Side-chain changes in a minibinder against a Megamonas helix-turn-helix regulator

The starting design was a 68-residue helical minibinder that sat mainly against the loops of a helix-turn-helix transcriptional regulator from Megamonas. Every structure and outcome here was computed, and no affinity was measured.

Target sequence: MSRLQVFILAELNVAQAFKKVRGITVKELADRIPIKSPVDTVYRNIKILIDEGFVEKGIKVGKSDSYYITEAGIVALKKEKN

Starting design: SSEEEEEEMILAIARMIRRAKSDEEAIAVAEGILRYLESGNAKGYEKVIKFIRRALRALREEVAEEQQ

Predicted starting complex, target first:
Amino acid sequence: MSRLQVFILAELNVAQAFKKVRGITVKELADRIPIKSPVDTVYRNIKILIDEGFVEKGIKVGKSDSYYITEAGIVALKKEKN
Amino acid sequence: SSEEEEEEMILAIARMIRRAKSDEEAIAVAEGILRYLESGNAKGYEKVIKFIRRALRALREEVAEEQQ
Repeated sequence: MSRLQVFILAELNVAQAFKKVRGITVKELADRIPIKSPVDTVYRNIKILIDEGFVEKGIKVGKSDSYYITEAGIVALKKEKN
Repeated sequence: SSEEEEEEMILAIARMIRRAKSDEEAIAVAEGILRYLESGNAKGYEKVIKFIRRALRALREEVAEEQQ
């Protein structure tokens, strides 16, 4: 996983975004992760994490899609932090 | 009320739901806000109401699954 992907998973985990109703938007993620990254770059990496099974789309929040971390994503995050 | 104000309200409500200690607590919060808005303040809050109803549907589905 890239460093940005690790930060995305870490933020979803800290925010307890574990279910579709508790998903976080790309804009909020971009604002909260410690690496300053354009919203578009964060979104592209979220798509990669979805393809890996580590993130899933949550409910829409206003006009924006939201995202949450899966059990597989939590396991992957723990391996990276160790 | 503006589109920006509605978006900020939706974000605030989404954060309250995310931080609730249980799905039942999240439902209670969402229902309370919905009741307040529908009691006489619904004009100008259509997008907020739409979001709350979406969130309630998802929450109720989660609770039903947990009771299986």

Binder helices 1 and 3 met the target loop around Val61. Ile10, Ala14 and Phe51 supplied the nonpolar contact, while Glu3 paired with target Lys63 and Arg54 hydrogen bonded to the backbone of target Lys60. On another loop, target Arg22 was held by backbone hydrogen bonds involving binder Ile17, Arg18 and Ala20. Binder Ala58 and Leu59 covered target Val21, and salt bridges reached target Lys19, Lys20, Arg22 and Glu28. Each variant was built on, and compared with, the best design up to that point, called the working design.

1. The first variant combined D23N, A58K and E61G. Asp23 in helix 2 had formed salt bridges with target Lys19 and Arg22, while in helix 3 Ala58 lay against target Val21 and Glu61 paired with target Lys20. Predicted binding was much weaker, and the complex could not be modelled reliably. Removing two acids and adding a lysine beside this basic loop probably spoiled the charge match, though no single change could be blamed.

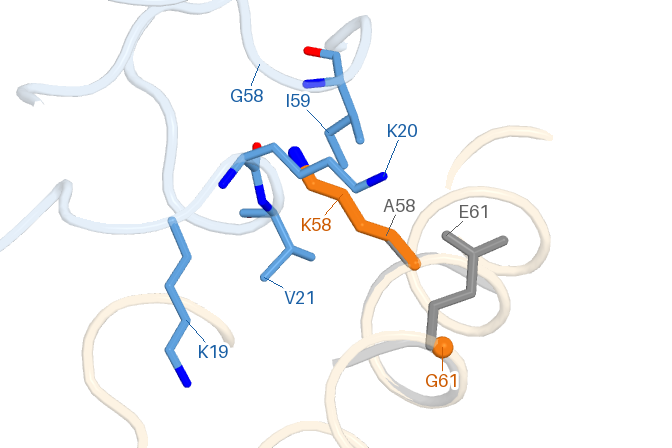
A58K and E61G laid onto the earlier design's pose near target Lys19, Lys20 and Val21, with old side chains gray, new ones orange and target residues blue. Here and below, any dashes link polar atoms that lie close in one sampled model; the text goes by what most predictions agree on, which may be fewer bonds.

2. E7W, I10V and A14G all fell in helix 1. Glu7 had only grazed target Val61, Gly62 and Lys63, whereas Ile10 rested on target Val61 and Gly62, and Ala14 on that same valine. The result was far weaker predicted binding, with no dependable placement of the binder. Glycine may have loosened the helix, or tryptophan may have crowded the loop.

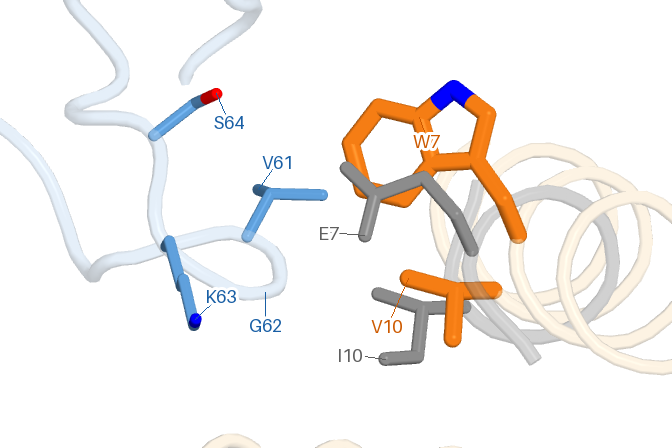
E7W and I10V beside target Val61, Gly62, Lys63 and Ser64.

3. Next came E3D, I10V and R54M. Glu3 had paired with target Lys63, Ile10 had covered target Val61 and Gly62, and Arg54 had leaned on target Lys60 and bonded to its backbone. Predicted binding hardly moved, so the starting design stayed. Asp3 kept the salt bridge, Val10 kept the same partners, and Met54 settled on target Ile59. This suggested that valine alone had not caused the drop in variant 2.

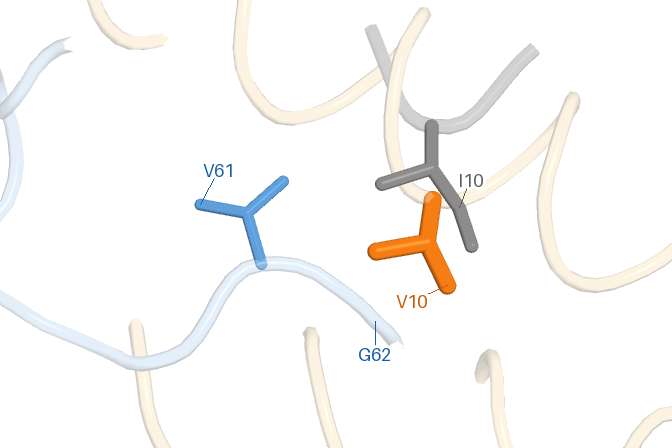
I10V next to target Val61 and Gly62.

4. This variant carried A14R, K47W and A58W. Ala14 had touched target Val61, Ala58 had touched target Val21, and Lys47 had sat near the like charge of target Lys63. Binding was predicted to be much weaker, and no trustworthy arrangement emerged. Large side chains at two snug alanine sites plausibly pushed the proteins apart, masking any relief from removing the lysine.

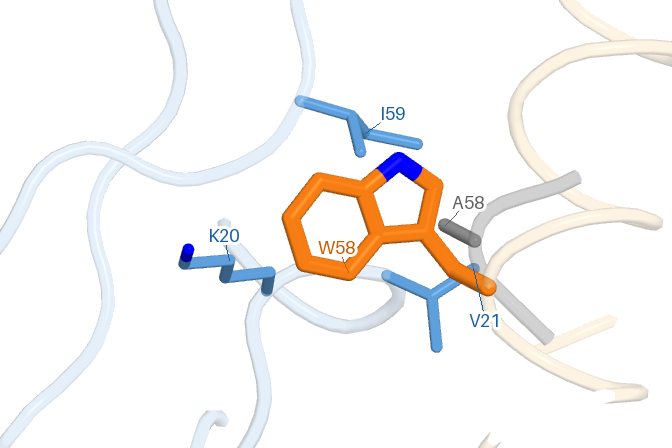
A58W with target Lys20, Val21 and Ile59.

5. R18L altered the end of helix 1, where Arg18 lay against target Arg22 and Ile24, made a backbone hydrogen bond to that arginine and paired with target Glu28. Predicted binding weakened. The new contacts were too uncertain to read, but leucine cannot form a salt bridge, so losing the link to the glutamate was a likely cost.

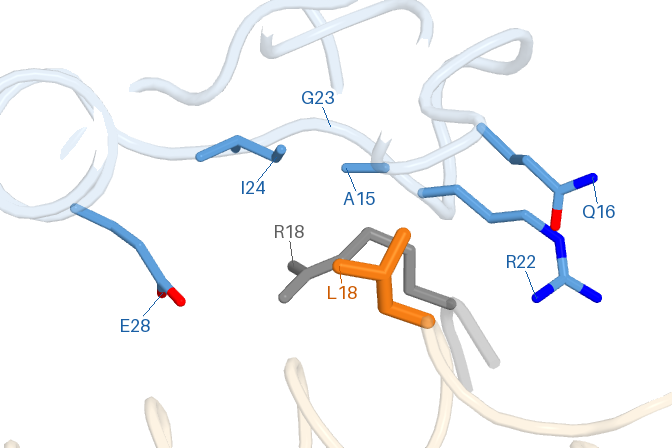
R18L among target Arg22, Gly23, Ile24 and Glu28.

6. E62Y replaced a helix 3 glutamate that had just brushed target Lys19 and Lys20. The prediction was for weaker binding, and the binder's position was left in doubt. So faint an original contact explained little, although the ring may have been too bulky for this spot.

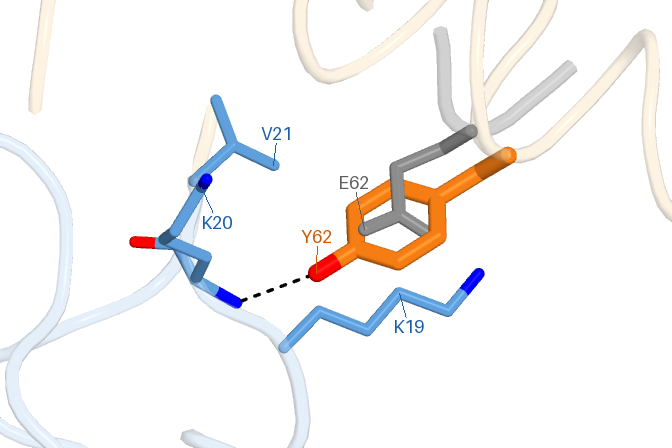
E62Y near target Lys19, Lys20 and Val21.

7. L11H changed a helix 1 leucine that had scarcely reached target Val61. Predicted binding became much stronger, and this variant became the working design. His11 both rested on the valine and hydrogen bonded to its backbone. Elsewhere, binder Glu7 closed onto target Gly62 and Lys63, binder Arg15 met target Glu28, and binder Glu61 lost its salt bridge to target Lys20. Loops often expose unpaired backbone groups, and histidine probably succeeded by satisfying one while also offering a flat surface for packing.

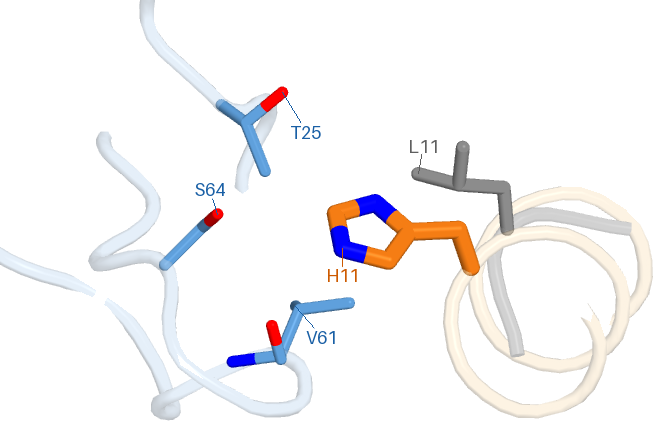
L11H with target Thr25, Val61 and Ser64.

8. R19Q removed a positive charge in helix 1 that had stood close to target Arg32. Predicted binding was essentially unchanged, and the change was not kept. Gln19 found no lasting partner, which suggested that the apparent repulsion had cost little.

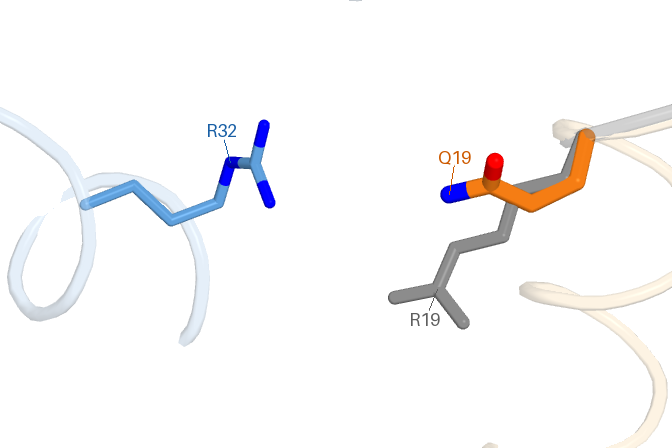
R19Q beside target Arg32.

9. E7R, R18F and R54Y came together. Glu7 had lain on target Gly62 and Lys63, bonding to the lysine's backbone. Arg18 had engaged target Arg22, Ile24 and Glu28, and Arg54 the backbone of target Lys60. Predicted binding came out weaker. Arg7 made no stable contact, Tyr54 met target Ile59, and Phe18 spread over target Val21, Arg22, Ile59 and Val61 while keeping its backbone bond. Binder Arg19 took over the pairing with target Glu28, but the binder lost its Glu3 salt bridge and its His11 and Ile17 hydrogen bonds. The added nonpolar contact apparently did not repay those polar losses.

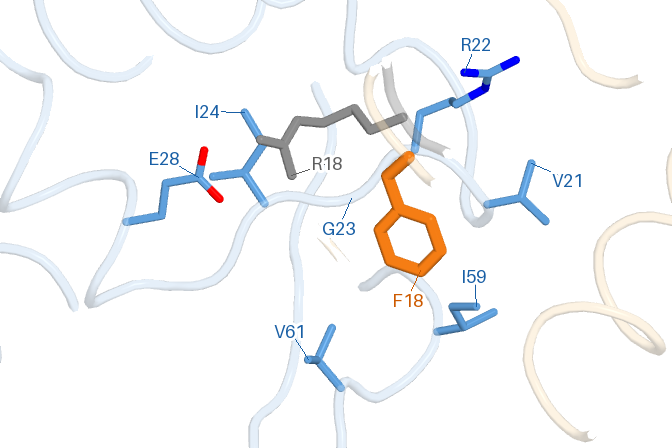
R18F amid target Val21, Arg22, Ile24, Glu28, Ile59 and Val61.

10. K21P, F51Y and A58H involved a binder loop and helix 3. Lys21 had no regular partner, Phe51 lay on target Ile59 and Val61, and Ala58 on target Val21. Stronger predicted binding followed, and all three joined His11 in the working design. Tyr51 kept the same partners, His58 reached target Ile59 as well as Val21, and Pro21 stayed clear of the interface. Histidine may have helped by spanning both target loops, and proline by stiffening the binder, but their shares were not separated from the tyrosine's.

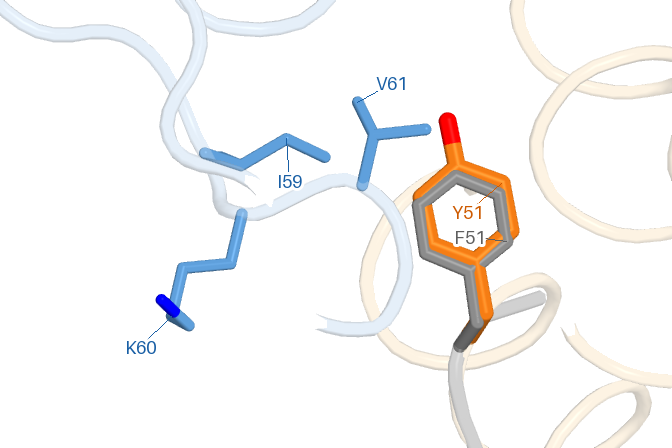
F51Y against target Ile59, Lys60 and Val61.

11. E7L replaced the glutamate that lay along target Gly62 and Lys63 and bonded to the latter's backbone. This made predicted binding far weaker. Leu7 touched only the glycine, and binder His11 lost its hydrogen bond to target Val61. A hydrogen bond acceptor at position 7 seemed to help align helix 1 with the loop, a job leucine's side chain could not do.

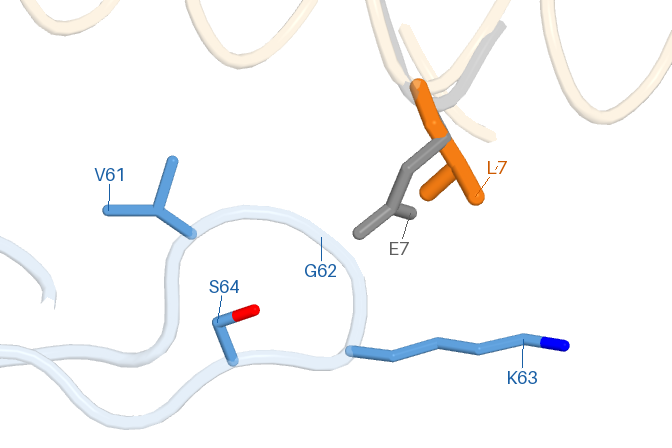
E7L alongside target Val61, Gly62, Lys63 and Ser64.

12. R54E reversed the charge of a helix 3 residue that by then only skimmed target Ile59 and Lys60. Predicted binding stayed about level, and Arg54 was retained. Glu54 made only light contact with the isoleucine. As with methionine earlier, the position appeared tolerant, and an acid near the target lysine brought no evident benefit.

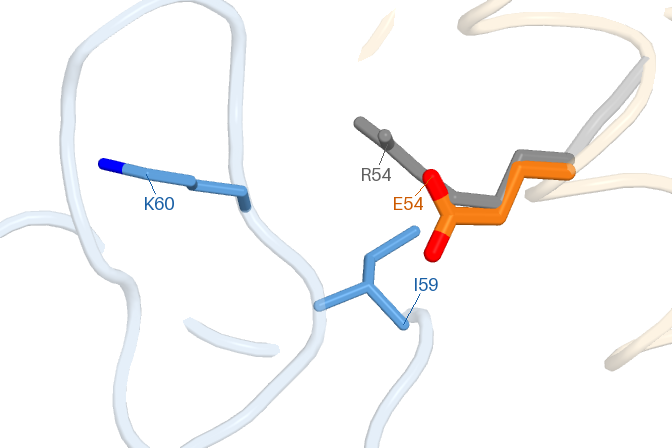
R54E near target Ile59 and Lys60.

13. Y51T put a small, branched side chain where a ring had covered target Ile59 and Val61. Much weaker binding was predicted. Thr51 merely grazed target Gly62, binder Glu7 came off that glycine, and binder His11 and Ile17 lost their hydrogen bonds, although binder Arg19 gained a salt bridge to target Glu28. With contacts failing on both target loops, the ring had probably helped seat the whole binder.

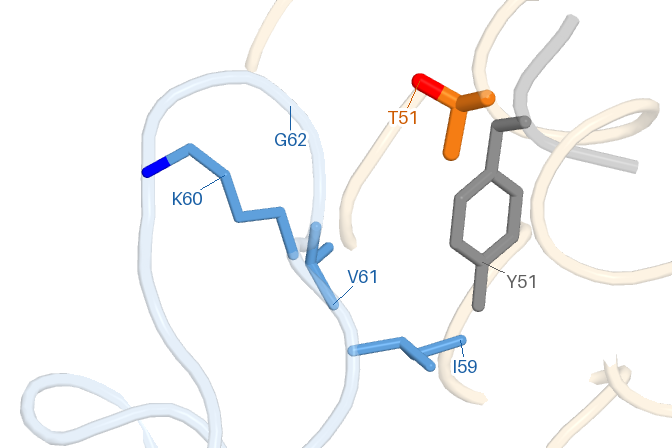
Y51T with target Ile59, Lys60, Val61 and Gly62.

14. H11K exchanged the histidine that rested on target Val61 and bonded to its backbone. Predicted binding weakened sharply. Lys11 hardly reached the valine, and binder Arg15 lost contact with target Glu28. Lysine can donate hydrogen bonds and leucine can pack, yet neither matched histidine, whose compact ring presumably had the geometry to do both here.

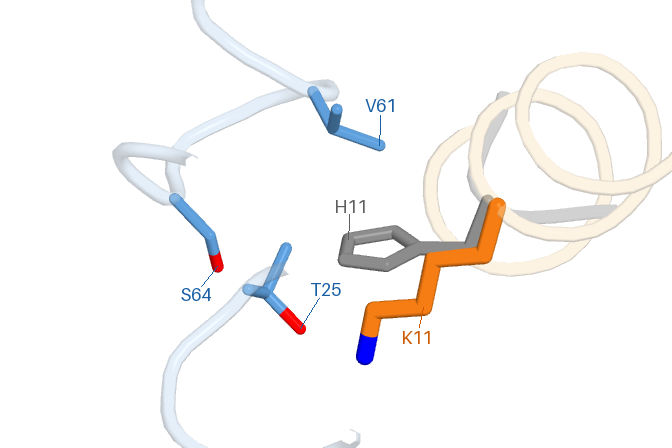
H11K near target Thr25, Val61 and Ser64.

15. E3D, E7D and D23N shortened two acids and neutralized another. Glu3 had paired with target Lys63, Glu7 had held target Gly62 and Lys63, and Asp23 had bridged to target Lys19 and Arg22. There was no real shift in predicted binding, and the working design stood. Asp3 kept its salt bridge, Asp7 kept the bond to the lysine's backbone, and Asn23 hydrogen bonded to target Arg22. Binder His11 switched its hydrogen bond from target Val61 to Ser64, and binder Glu66 lost its pairing with target Lys19. These conservative changes seemed to preserve enough of the polar network.

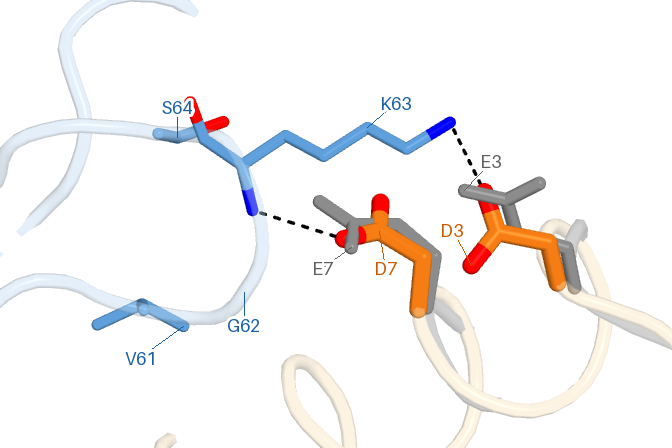
E7D and E3D beside target Val61, Gly62, Lys63 and Ser64.

16. E62N changed a helix 3 glutamate that now rested against target Lys19. Predicted binding grew stronger, so Asn62 entered the working design. It lay against the same lysine, while binder Asp23 lost its salt bridge to that residue. These contacts did not explain the gain, though the contrast with tyrosine hinted that a small polar side chain fitted best.

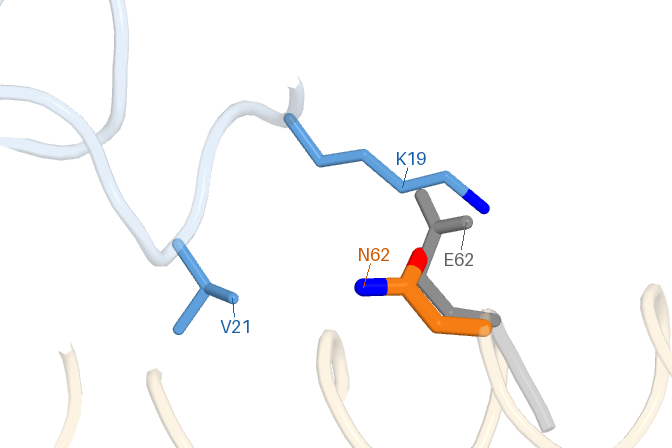
E62N with target Lys19 and Val21.

17. E3L replaced the acid near the start of helix 1 that had paired with target Lys63. Binding was predicted to be much the same, and the change was set aside. Leu3 had no persistent contact, so the salt bridge looked dispensable, as solvent-exposed ion pairs often are.

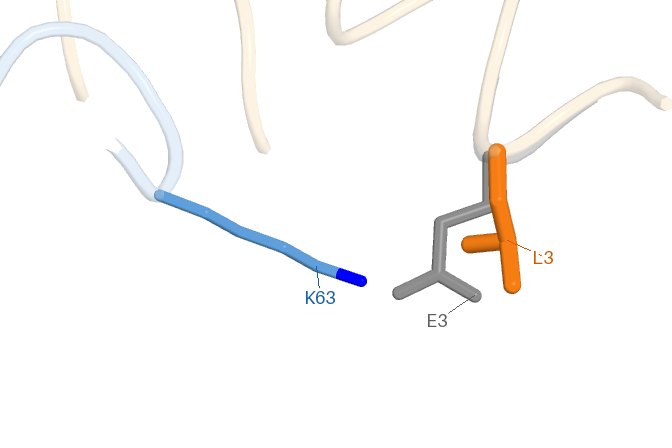
E3L beside target Lys63.

18. R19S shortened the binder arginine that sat near target Arg32. It left predicted binding about where it had been and was not adopted. Like glutamine before it, Ser19 had no consistent partner, again implying that this position contributed little.

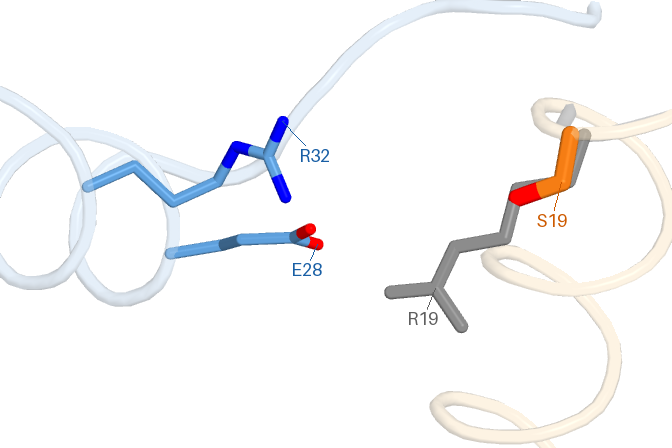
R19S near target Glu28 and Arg32.

The best design overall was variant 16, carrying L11H, K21P, F51Y, A58H and E62N. Its predicted binding was much stronger than the starting design's, and its interface was modelled with confidence.

Final design: SSEEEEEEMIHAIARMIRRAPSDEEAIAVAEGILRYLESGNAKGYEKVIKYIRRALRHLRENVAEEQQ

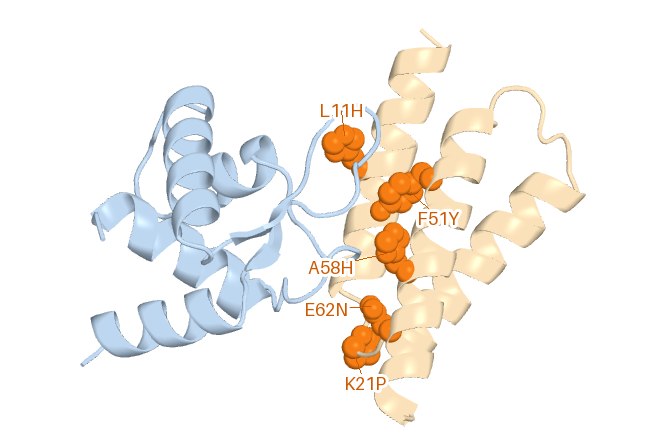
The final complex, with the target pale blue, the binder pale orange and the side chains that differ from the start as orange spheres.

For this target, the predictions favored a binder that covered the nonpolar side chains of the Ile59 to Ser64 loop while hydrogen bonding to its backbone. On the binder, that meant histidine at 11, glutamate or aspartate at 7 and an aromatic ring at 51, supported by isoleucine or valine at 10 and alanine at 14. Around the other target loop, they favored keeping binder Arg18 paired with target Glu28 and preserving the backbone bonds to target Arg22. Binder His58 and Leu59 covered target Val21, although the histidine was only tested with other changes, and asparagine was preferred at 62.

Binder positions 3, 19 and 54 looked forgiving. The predictions went against leucine at 7 or 18, leucine or lysine at 11, threonine at 51 and tyrosine at 62. They also disfavored combinations that put very large side chains at 14 and 58, or that stripped acids and added positive charge opposite target Lys19, Lys20 and Arg22.